# Antibody loops against a helical gag domain

A tyrosine, with a broad ring and a hydroxyl that can hydrogen-bond, sits in a helix of our target, the retrotransposon gag domain-containing protein of Austropuccinia psidii MF-1. The binder is an antibody Fv. Every structure and outcome here is a computed prediction, untested by experiment.

Target sequence: MSYSEKEALKQLPEASNWPKFSGSGEYDHMELIDYIDGLFIDVPSIPDYWITARLNTAFKGHASIWFTERKKFHGRRNWPWWKIQIFQKYSNGTWIYQKTMSFENAKYSVEKDP

Starting antibody: VH: EVQLVQSGPELKKPGASVKVSCKASGYTFTYYLMNWVRQAPGQGLEWMGWIFVYFGLTTYADDFKGRFVFSLDTSVSTAYLQISSLKAEDTAVYYCERADKTGNWGQGTLVTVSS VL: DIQVTQSPSSLSASVGDRVTITCITSTDIKKGLNWYQQKPGKVPKLLISGASTLQPGVPSRFSGSGSGTDFTLTISSLQPEDVATYYCLQYYTKLFTFGQGTKVEIK

Structure prediction before any mutation:
């Protein structure tokens, strides 16, 4: 890890303080996706594996069980791959027809031209 | 103005393939799901599945797993439905519909399969 | 899979009559149900989203009610232009289901 990467990582919230996602009750999984995408926007030099190695801390309840099982089966994956997994698992028709506004924030980081 | 413009009618023999297009305009194509809906002559609406354009992710109703394939060309804002190994019972109007609370439908594409 | 049972399959009523159409689902779908109108030879049109939200430009004689498993579309005073087939769509899960449709005719 380079010196500039170490300095960038100091700017990030501790992973234990990230918002937690359970997938239970009234939820919006795009809030988690937007939060993590926001870390990459705020500190572009974050190594992807620093985020994904700590991603388990963002889940609780049944979502934590789901995440653990998925990681065990598929091994190490990057954040773009995990975004798709979270979206696929937790999107339903109600979210699609009623809450698409939250999704629009997540699109910014994918469309950005480096 | 949101528009979904589908390709013209098709007349096919059993065993052939067909590819129906649905060209979108008036909105950001990648932000929405596209439903595909079938209606056989004199019959009701039948949900076939959707494709989420941003991720290219698909979901198919059980009856449409196999011979039916959704795809995209985002460079021309177009969704596609391909049907392989056509059967007479595939004769229907096929609709694309942008999945949102405003209800935007393509005009439908009649596919006729006859021997 | 969520089953949707729409009834009646057809009905015939006079101009001015109150018309009710029902959709019953096999499991609780909250308010994840839309109503569509399809006039003969036309593409389907969204009338009501989220069980009860009337779309802009839809006449106020149309209303939707219900949540959970029992849903109703009501036309308070049937008009000649309301001759159509009506469908509900459940979209609570990621596998959507149309009702079988209700054909409405004028006596």
């Amino acid at each position: 890890m380079s010196y500039s990467e170490k300095e960038a990582l100091k700017q990030l919230p501790e992973a234990s303080n990230w918002p937690k996602f359970s997938g239970s009750g009234e939820y919006d999984h795009m809030e988690l996706i937007d939060y993590i995408d926001g870390l990459f926007i705020d500190v572009p030099s974050i190594p992807d594996y620093w985020i994904t190695a700590r991603l388990n801390t963002a889940f609780k309840g049944h979502a934590s069980i789901w995440f653990t099982e998925r990681k065990k089966f598929h091994g190490r994956r990057n954040w773009p791959w995990w975004k798709i997994q979270i979206f696929q698992k937790y999107s339903n028709g109600t979210w699609i027809y009623q809450k698409t506004m939250s999704f629009e924030n997540a699109k910014y980081s994918v469309e950005k031209d480096p | 103005e949101v528009q979904l413009v589908q390709s013209g009618p098709e007349l096919k023999k059993p065993g052939a393939s067909v590819k129906v297009s649905c060209k979108a305009s008036g909105y950001t194509f990648t932000y929405y799901l596209m439903n595909w809906v079938r209606q056989a002559p004199g019959q009701g609406l039948e949900w076939m599945g959707w494709i989420f354009v941003y991720f290219g992710l698909t979901t198919y109703a059980d009856d449409f797993k196999g011979r039916f394939v959704f795809s995209l060309d985002t460079s021309v804002s177009t969704a596609y439905l391909q049907i392989s190994s056509l059967k007479a019972e595939d004769t229907a109007v096929y609709y694309c519909e942008r999945a949102d609370k405003t209800g935007n439908w393509g005009q439908g594409t009649l596919v006729t399969v006859s021997s | 899979d969520i089953q949707v049972t729409q009834s009646p399959s057809s009905l015939s009523a006079s101009v001015g009559d109150r018309v009710t159409i029902t959709c019953i689902t096999s499991t609780d779908i909250k308010k994840g149900l839309n109503w569509y109108q399809q006039k003969p030879g036309k593409v389907p049109k969204l009338l009501i989203s989220g069980a009860s939200t009337l779309q802009p430009g839809v006449p106020s004689r149309f209303s939707g009610s219900g949540s959970g498993t029992d849903f109703t579309l009501t036309i308070s005073s049937l008009q000649p232009e309301d001759v159509a087939t009506y469908y509900c769509l459940q979209y609570y899960t990621k596998l959507f289901t149309f009702g079988q449709g209700t054909k409405v005719e004028i006596k």

Numbering runs sequentially along each chain, not by an antibody scheme. Antibody residues are labelled heavy or light, and the rest are the target's. Each design is built from, and compared with, the best so far, called the working design. The starting antibody has no reliable placement on the target.

## The heavy loops and CDR-L3

Q: Would skipping tryptophan in place of heavy Phe52, with glutamate in place of light Tyr91, mean missing a predicted gain?

A: No, predicted binding declines. Neither version docks reliably, so contacts cannot say why.

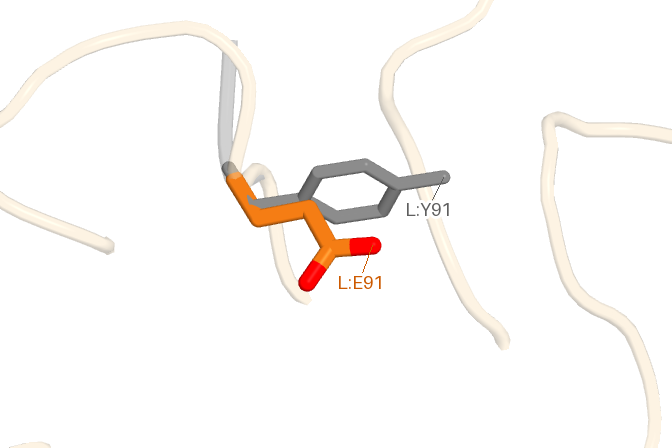
Glutamate in place of light Tyr91, overlaid with the old side chain gray and the new orange; target residues, blue in other close-ups, are too distant to draw. Throughout, dashed lines are the polar contacts of just the one model drawn; the text counts only contacts that most of the models share.

Q: What's the likely effect of tryptophan in place of heavy Tyr54, valine in place of heavy Glu97 and serine in place of light Tyr92?

A: A predicted loss in binding. Placement remains uncertain, leaving the cause open.

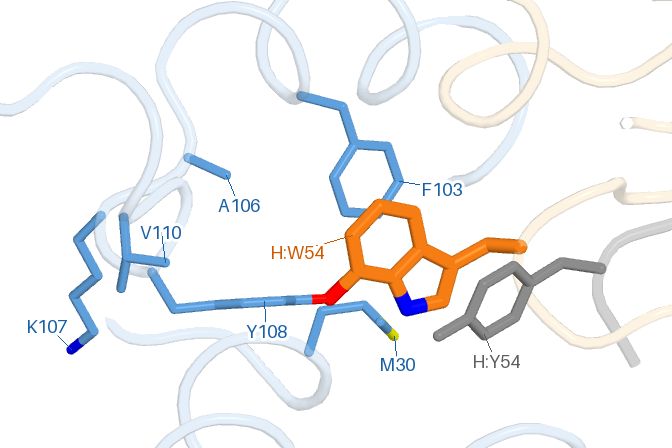
Tryptophan in place of heavy Tyr54, with target Met30, Phe103 and Tyr108.

Q: What do aspartate in place of heavy Phe52, glycine in place of heavy Tyr54 and valine in place of light Phe96 do?

A: They impair modelled binding. Each removes an aromatic ring, but there is no dependable interface to interpret.

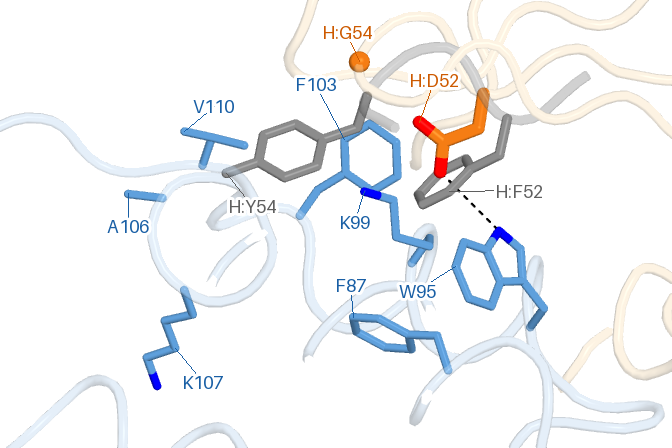
Aspartate and glycine in place of heavy Phe52 and Tyr54, with target Phe87, Trp95 and Phe103.

Q: Do threonine in place of heavy Leu33, aspartate in place of heavy Asn35 and tyrosine in place of heavy Asp100 make a better predicted binder?

A: No, a worse one is predicted, again without trustworthy contacts. The starting antibody remains the working design.

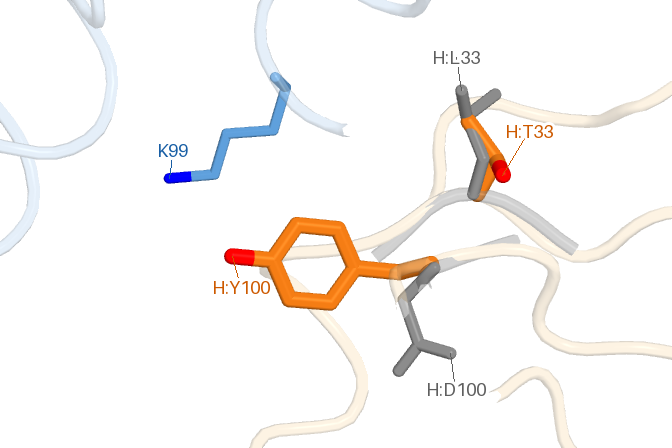
Tyrosine and threonine in place of heavy Asp100 and Leu33, overlaid, with target Lys99.

## The light loops and CDR-H2

Q: Would dropping threonine in place of light Gly50, with phenylalanine in place of light Lys94, mean missing a predicted gain?

A: Yes, predicted binding improves, and this becomes the working design. The antibody now settles into place, with light Thr50 against Gln98 and light Phe94 against Ser91, Asn92 and Ile96. A ring plausibly suits nonpolar Ile96 better than a charged lysine does, though neither mutation is tested alone.

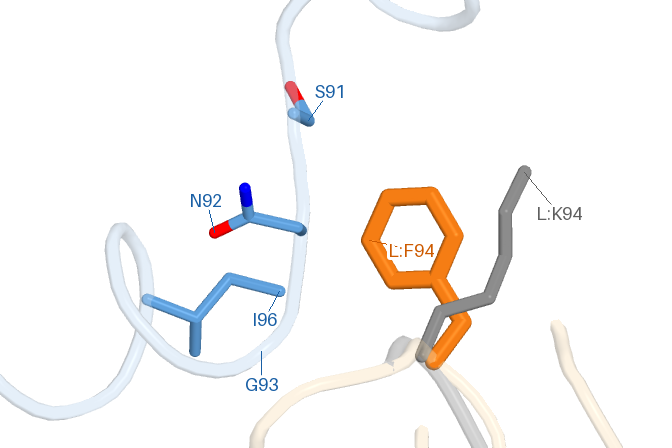
Phenylalanine in place of light Lys94, overlaid, with target Ser91, Asn92, Gly93 and Ile96.

Q: What should we expect from aspartate in place of light Asn34 and histidine in place of light Tyr92?

A: A loss in computed binding, and docking becomes uncertain. In the working design, light Asn34 grazes Tyr97, and light Tyr92 shares a backbone hydrogen bond with Gly93. Burying a charge near Tyr97 may be costly.

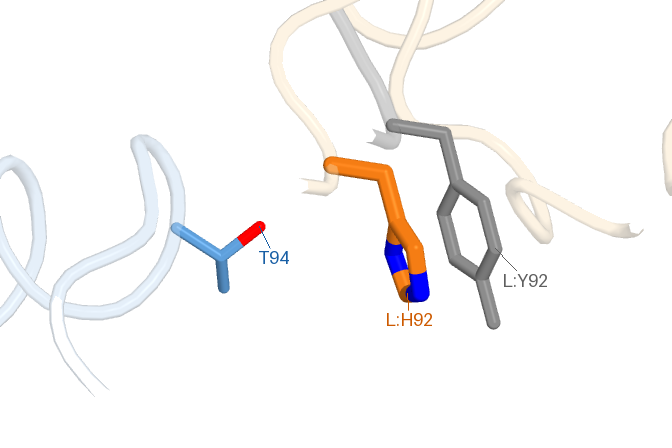
Histidine in place of light Tyr92, with target Thr94.

Q: What happens with arginine in place of heavy Leu57, aspartate in place of light Tyr91 and tyrosine in place of light Phe94?

A: Predicted binding weakens, with no clear placement. Heavy Leu57 normally meets Phe87, light Tyr91 covers Gly93, Thr94 and Tyr97, and light Phe94 reaches Ile96. All the replacements are more polar, which may suit this packing poorly.

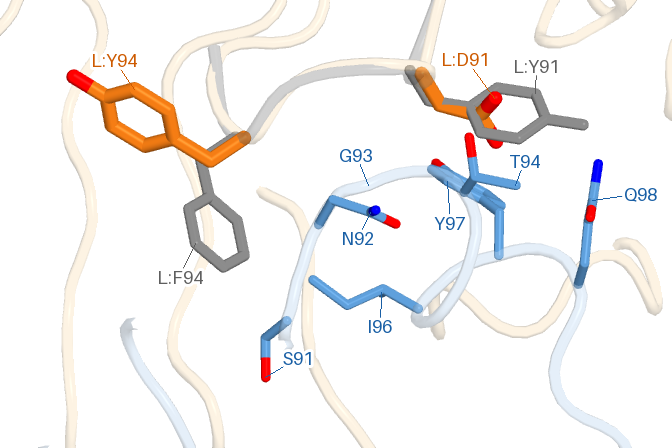
Tyrosine and aspartate in place of light Phe94 and Tyr91, laid onto the earlier pose, with target Gly93, Ile96 and Tyr97.

Q: Do phenylalanine in place of heavy Tyr54 and arginine in place of light Phe96 improve predicted binding?

A: No, the prediction is far worse, and the fit is unresolved. Heavy Tyr54 loses the hydroxyl that can bond to its partners Asp34 and Asp37, while a charge replaces the light Phe96 ring lying against Gly93 and Tyr97. Either could be responsible.

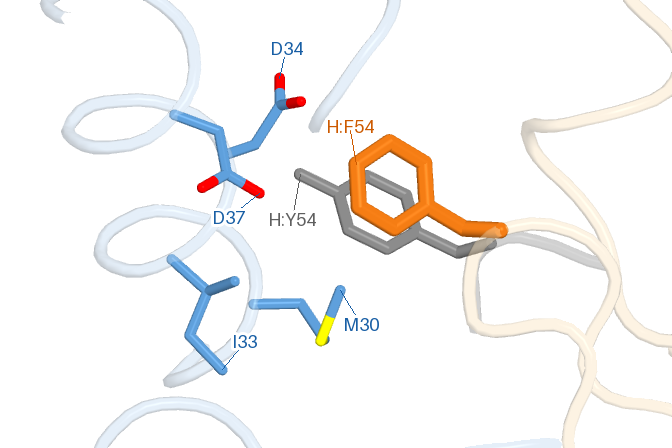
Phenylalanine in place of heavy Tyr54, laid onto the earlier pose, with target Met30, Ile33, Asp34 and Asp37.

## Around target Phe87 and Gln98

Q: Would passing over tyrosine in place of heavy Phe52, with asparagine in place of light Lys31, forfeit a predicted gain?

A: Yes, modelled binding is far better, and both join the working design. Light Lys31 only brushes Gln98, whereas asparagine hydrogen-bonds to it through backbone and side chain, plausibly because amides pair well. The ring at heavy 52 keeps Phe87 and trades Met30 for Ile96. Elsewhere, heavy Tyr31 gains packing and a hydrogen bond with Asp34, heavy Tyr54 loses its bond to Asp34, and heavy Tyr32 reaches Met101. The credit cannot be divided between the mutations.

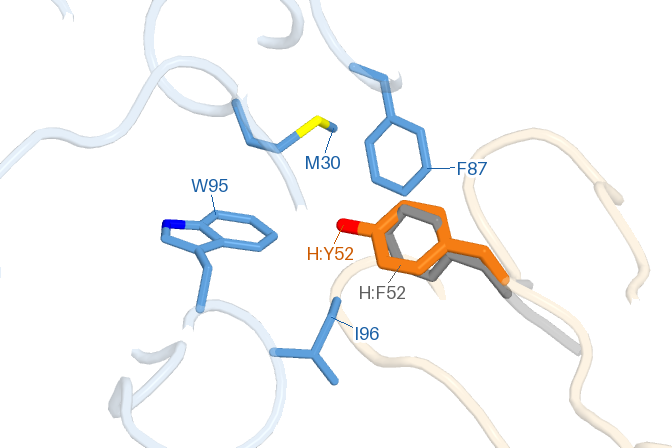
Tyrosine in place of heavy Phe52, with target Met30, Phe87, Trp95 and Ile96.

Q: What's the likely effect of isoleucine in place of both heavy Tyr54 and heavy Thr102, plus histidine in place of light Tyr91?

A: A large predicted loss, without reliable docking. Heavy Thr102 has no lasting contact to lose, but heavy Tyr54 bonds to Asp37, and light Tyr91 lies against Tyr97 and bonds to Gln98. Smaller side chains may not span these positions.

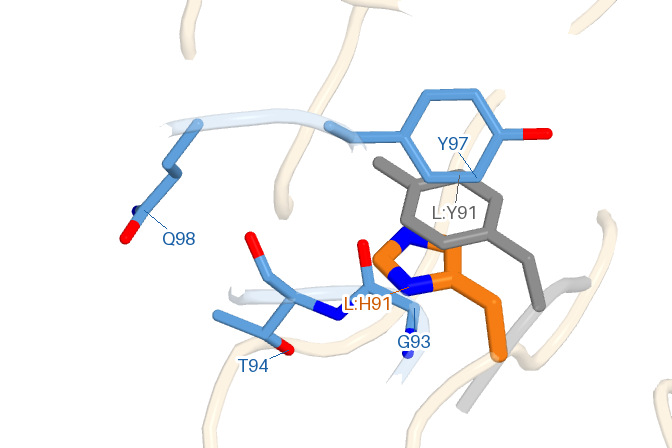
Histidine in place of light Tyr91, with target Gly93, Thr94, Tyr97 and Gln98.

Q: What do glutamine in place of heavy Tyr54 and proline in place of both heavy Phe55 and light Gly32 do?

A: They sharply impair computed binding and unsettle the placement. Heavy Phe55 normally nestles among Met30, Ile33, Lys83, Ile84 and Phe87, beside heavy Tyr54, while light Gly32 skims Thr94 and Gln98. Losing both rings probably costs hydrophobic contact, and prolines may distort the loops.

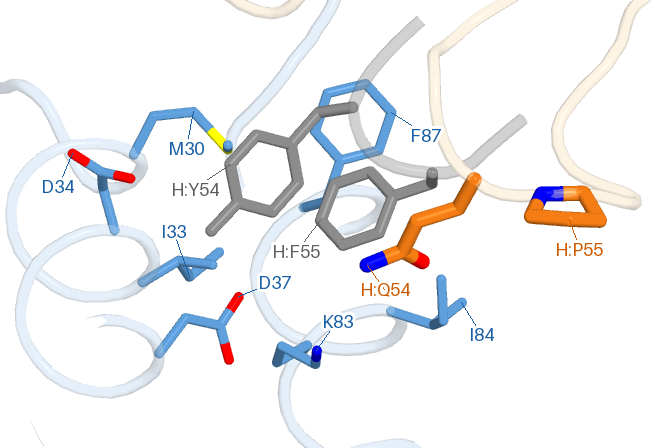
Glutamine and proline in place of heavy Tyr54 and Phe55, laid onto the earlier pose, with target Met30, Asp37, Ile84 and Phe87.

Q: Do serine in place of light Asn31 and leucine in place of light Asn34 make a better predicted binder?

A: No, a far worse one is predicted, with uncertain docking. Serine may be too short to preserve light Asn31's bonding to Gln98. Light Asn34 scarcely meets Tyr97, so contacts say little about the leucine.

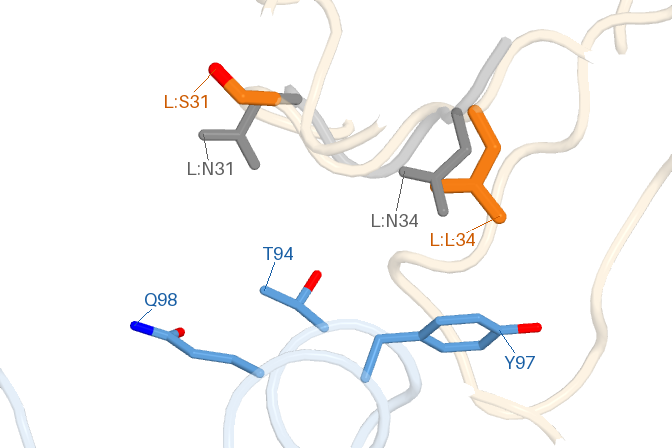
Serine and leucine in place of light Asn31 and Asn34, with target Thr94, Tyr97 and Gln98.

Q: Would discarding isoleucine in place of heavy Tyr52, with serine in place of light Phe96, mean missing a predicted gain?

A: No, expected binding falls steeply, and no clear arrangement emerges. The lost rings cover Phe87 and Ile96 from the heavy side and Gly93 and Tyr97 from the light. Smaller replacements probably leave gaps.

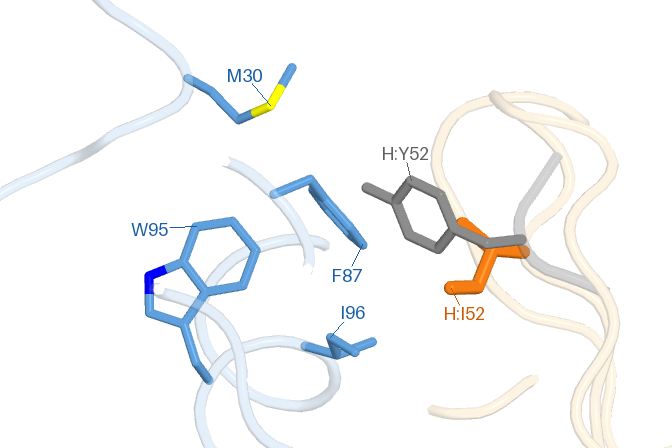
Isoleucine in place of heavy Tyr52, with target Met30, Phe87, Trp95 and Ile96.

Q: What should we expect from asparagine in place of heavy Leu57 and leucine in place of light Tyr92?

A: A large loss in modelled binding, with placement in doubt. Polar asparagine may be a poor substitute for leucine against Phe87. Light Tyr92 only grazes Asn92, Gly93 and Thr94, so its part is unclear.

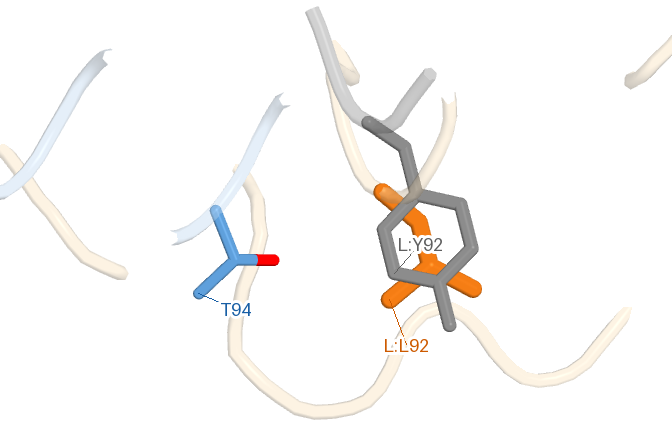
Leucine in place of light Tyr92, with target Thr94.

## CDR-H1 and its neighbours

Q: What happens with lysine in place of heavy Thr30, tryptophan in place of heavy Tyr31 and isoleucine in place of heavy Val53?

A: Predicted binding improves, and all three carry forward. Heavy Thr30 has no steady partner, whereas the longer, positive lysine forms a salt bridge with Asp34. Heavy Trp31 keeps the tyrosine's packing against Asp34, Met101 and Phe103 and adds Met30, but gives up its hydrogen bond to Asp34. Heavy Tyr54 regains its own bond there, and heavy Tyr32 leaves Met101. Heavy 53 has no steady contact before or after. Charge pairing and a broader ring may both help.

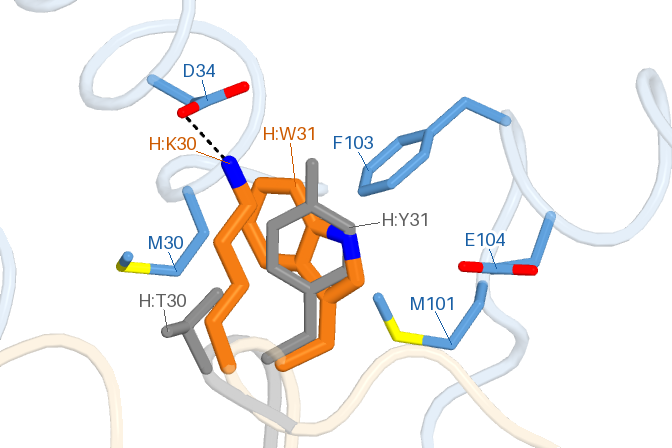
Tryptophan and lysine in place of heavy Tyr31 and Thr30, with target Met30, Asp34, Met101 and Phe103.

## The whole interface

This last design is the best overall, with a confidently modelled interface and far better predicted binding than the start.

Final sequence: VH: EVQLVQSGPELKKPGASVKVSCKASGYTFKWYLMNWVRQAPGQGLEWMGWIYIYFGLTTYADDFKGRFVFSLDTSVSTAYLQISSLKAEDTAVYYCERADKTGNWGQGTLVTVSS VL: DIQVTQSPSSLSASVGDRVTITCITSTDIKNGLNWYQQKPGKVPKLLISTASTLQPGVPSRFSGSGSGTDFTLTISSLQPEDVATYYCLQYYTFLFTFGQGTKVEIK

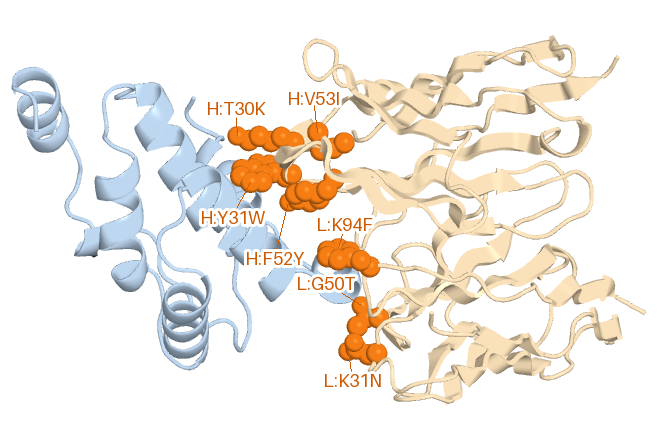
The final complex, with the target pale blue, the binder pale orange and side chains that differ from the start as orange spheres.

The predictions favor surrounding target Tyr97 with nonpolar surface, from light Leu89, Tyr91 and Phe96 and heavy Ala99, and with hydrogen bonds, from heavy Asn35, heavy Glu97 and the backbone of heavy Lys101. Neighbouring Gln98 suits polar partners such as light Asn31 and Tyr91, while Gly93 and Thr94 pair with the CDR-L3 backbone.

Across Met30, Phe87 and Ile96, they favor rings at heavy 52, heavy 55 and light 94, supported by leucine at heavy 57. Around acidic Asp34 and Asp37, they favor tyrosine at heavy 54 and a positive charge at heavy 30, with a broad ring at heavy 31 reaching Met101 and Phe103.

Because the mutations come in groups, each preference is an inference. Together, the predictions argue against shrinking the contacting rings, putting charges against the nonpolar patches, or introducing proline at heavy 55 and light 32.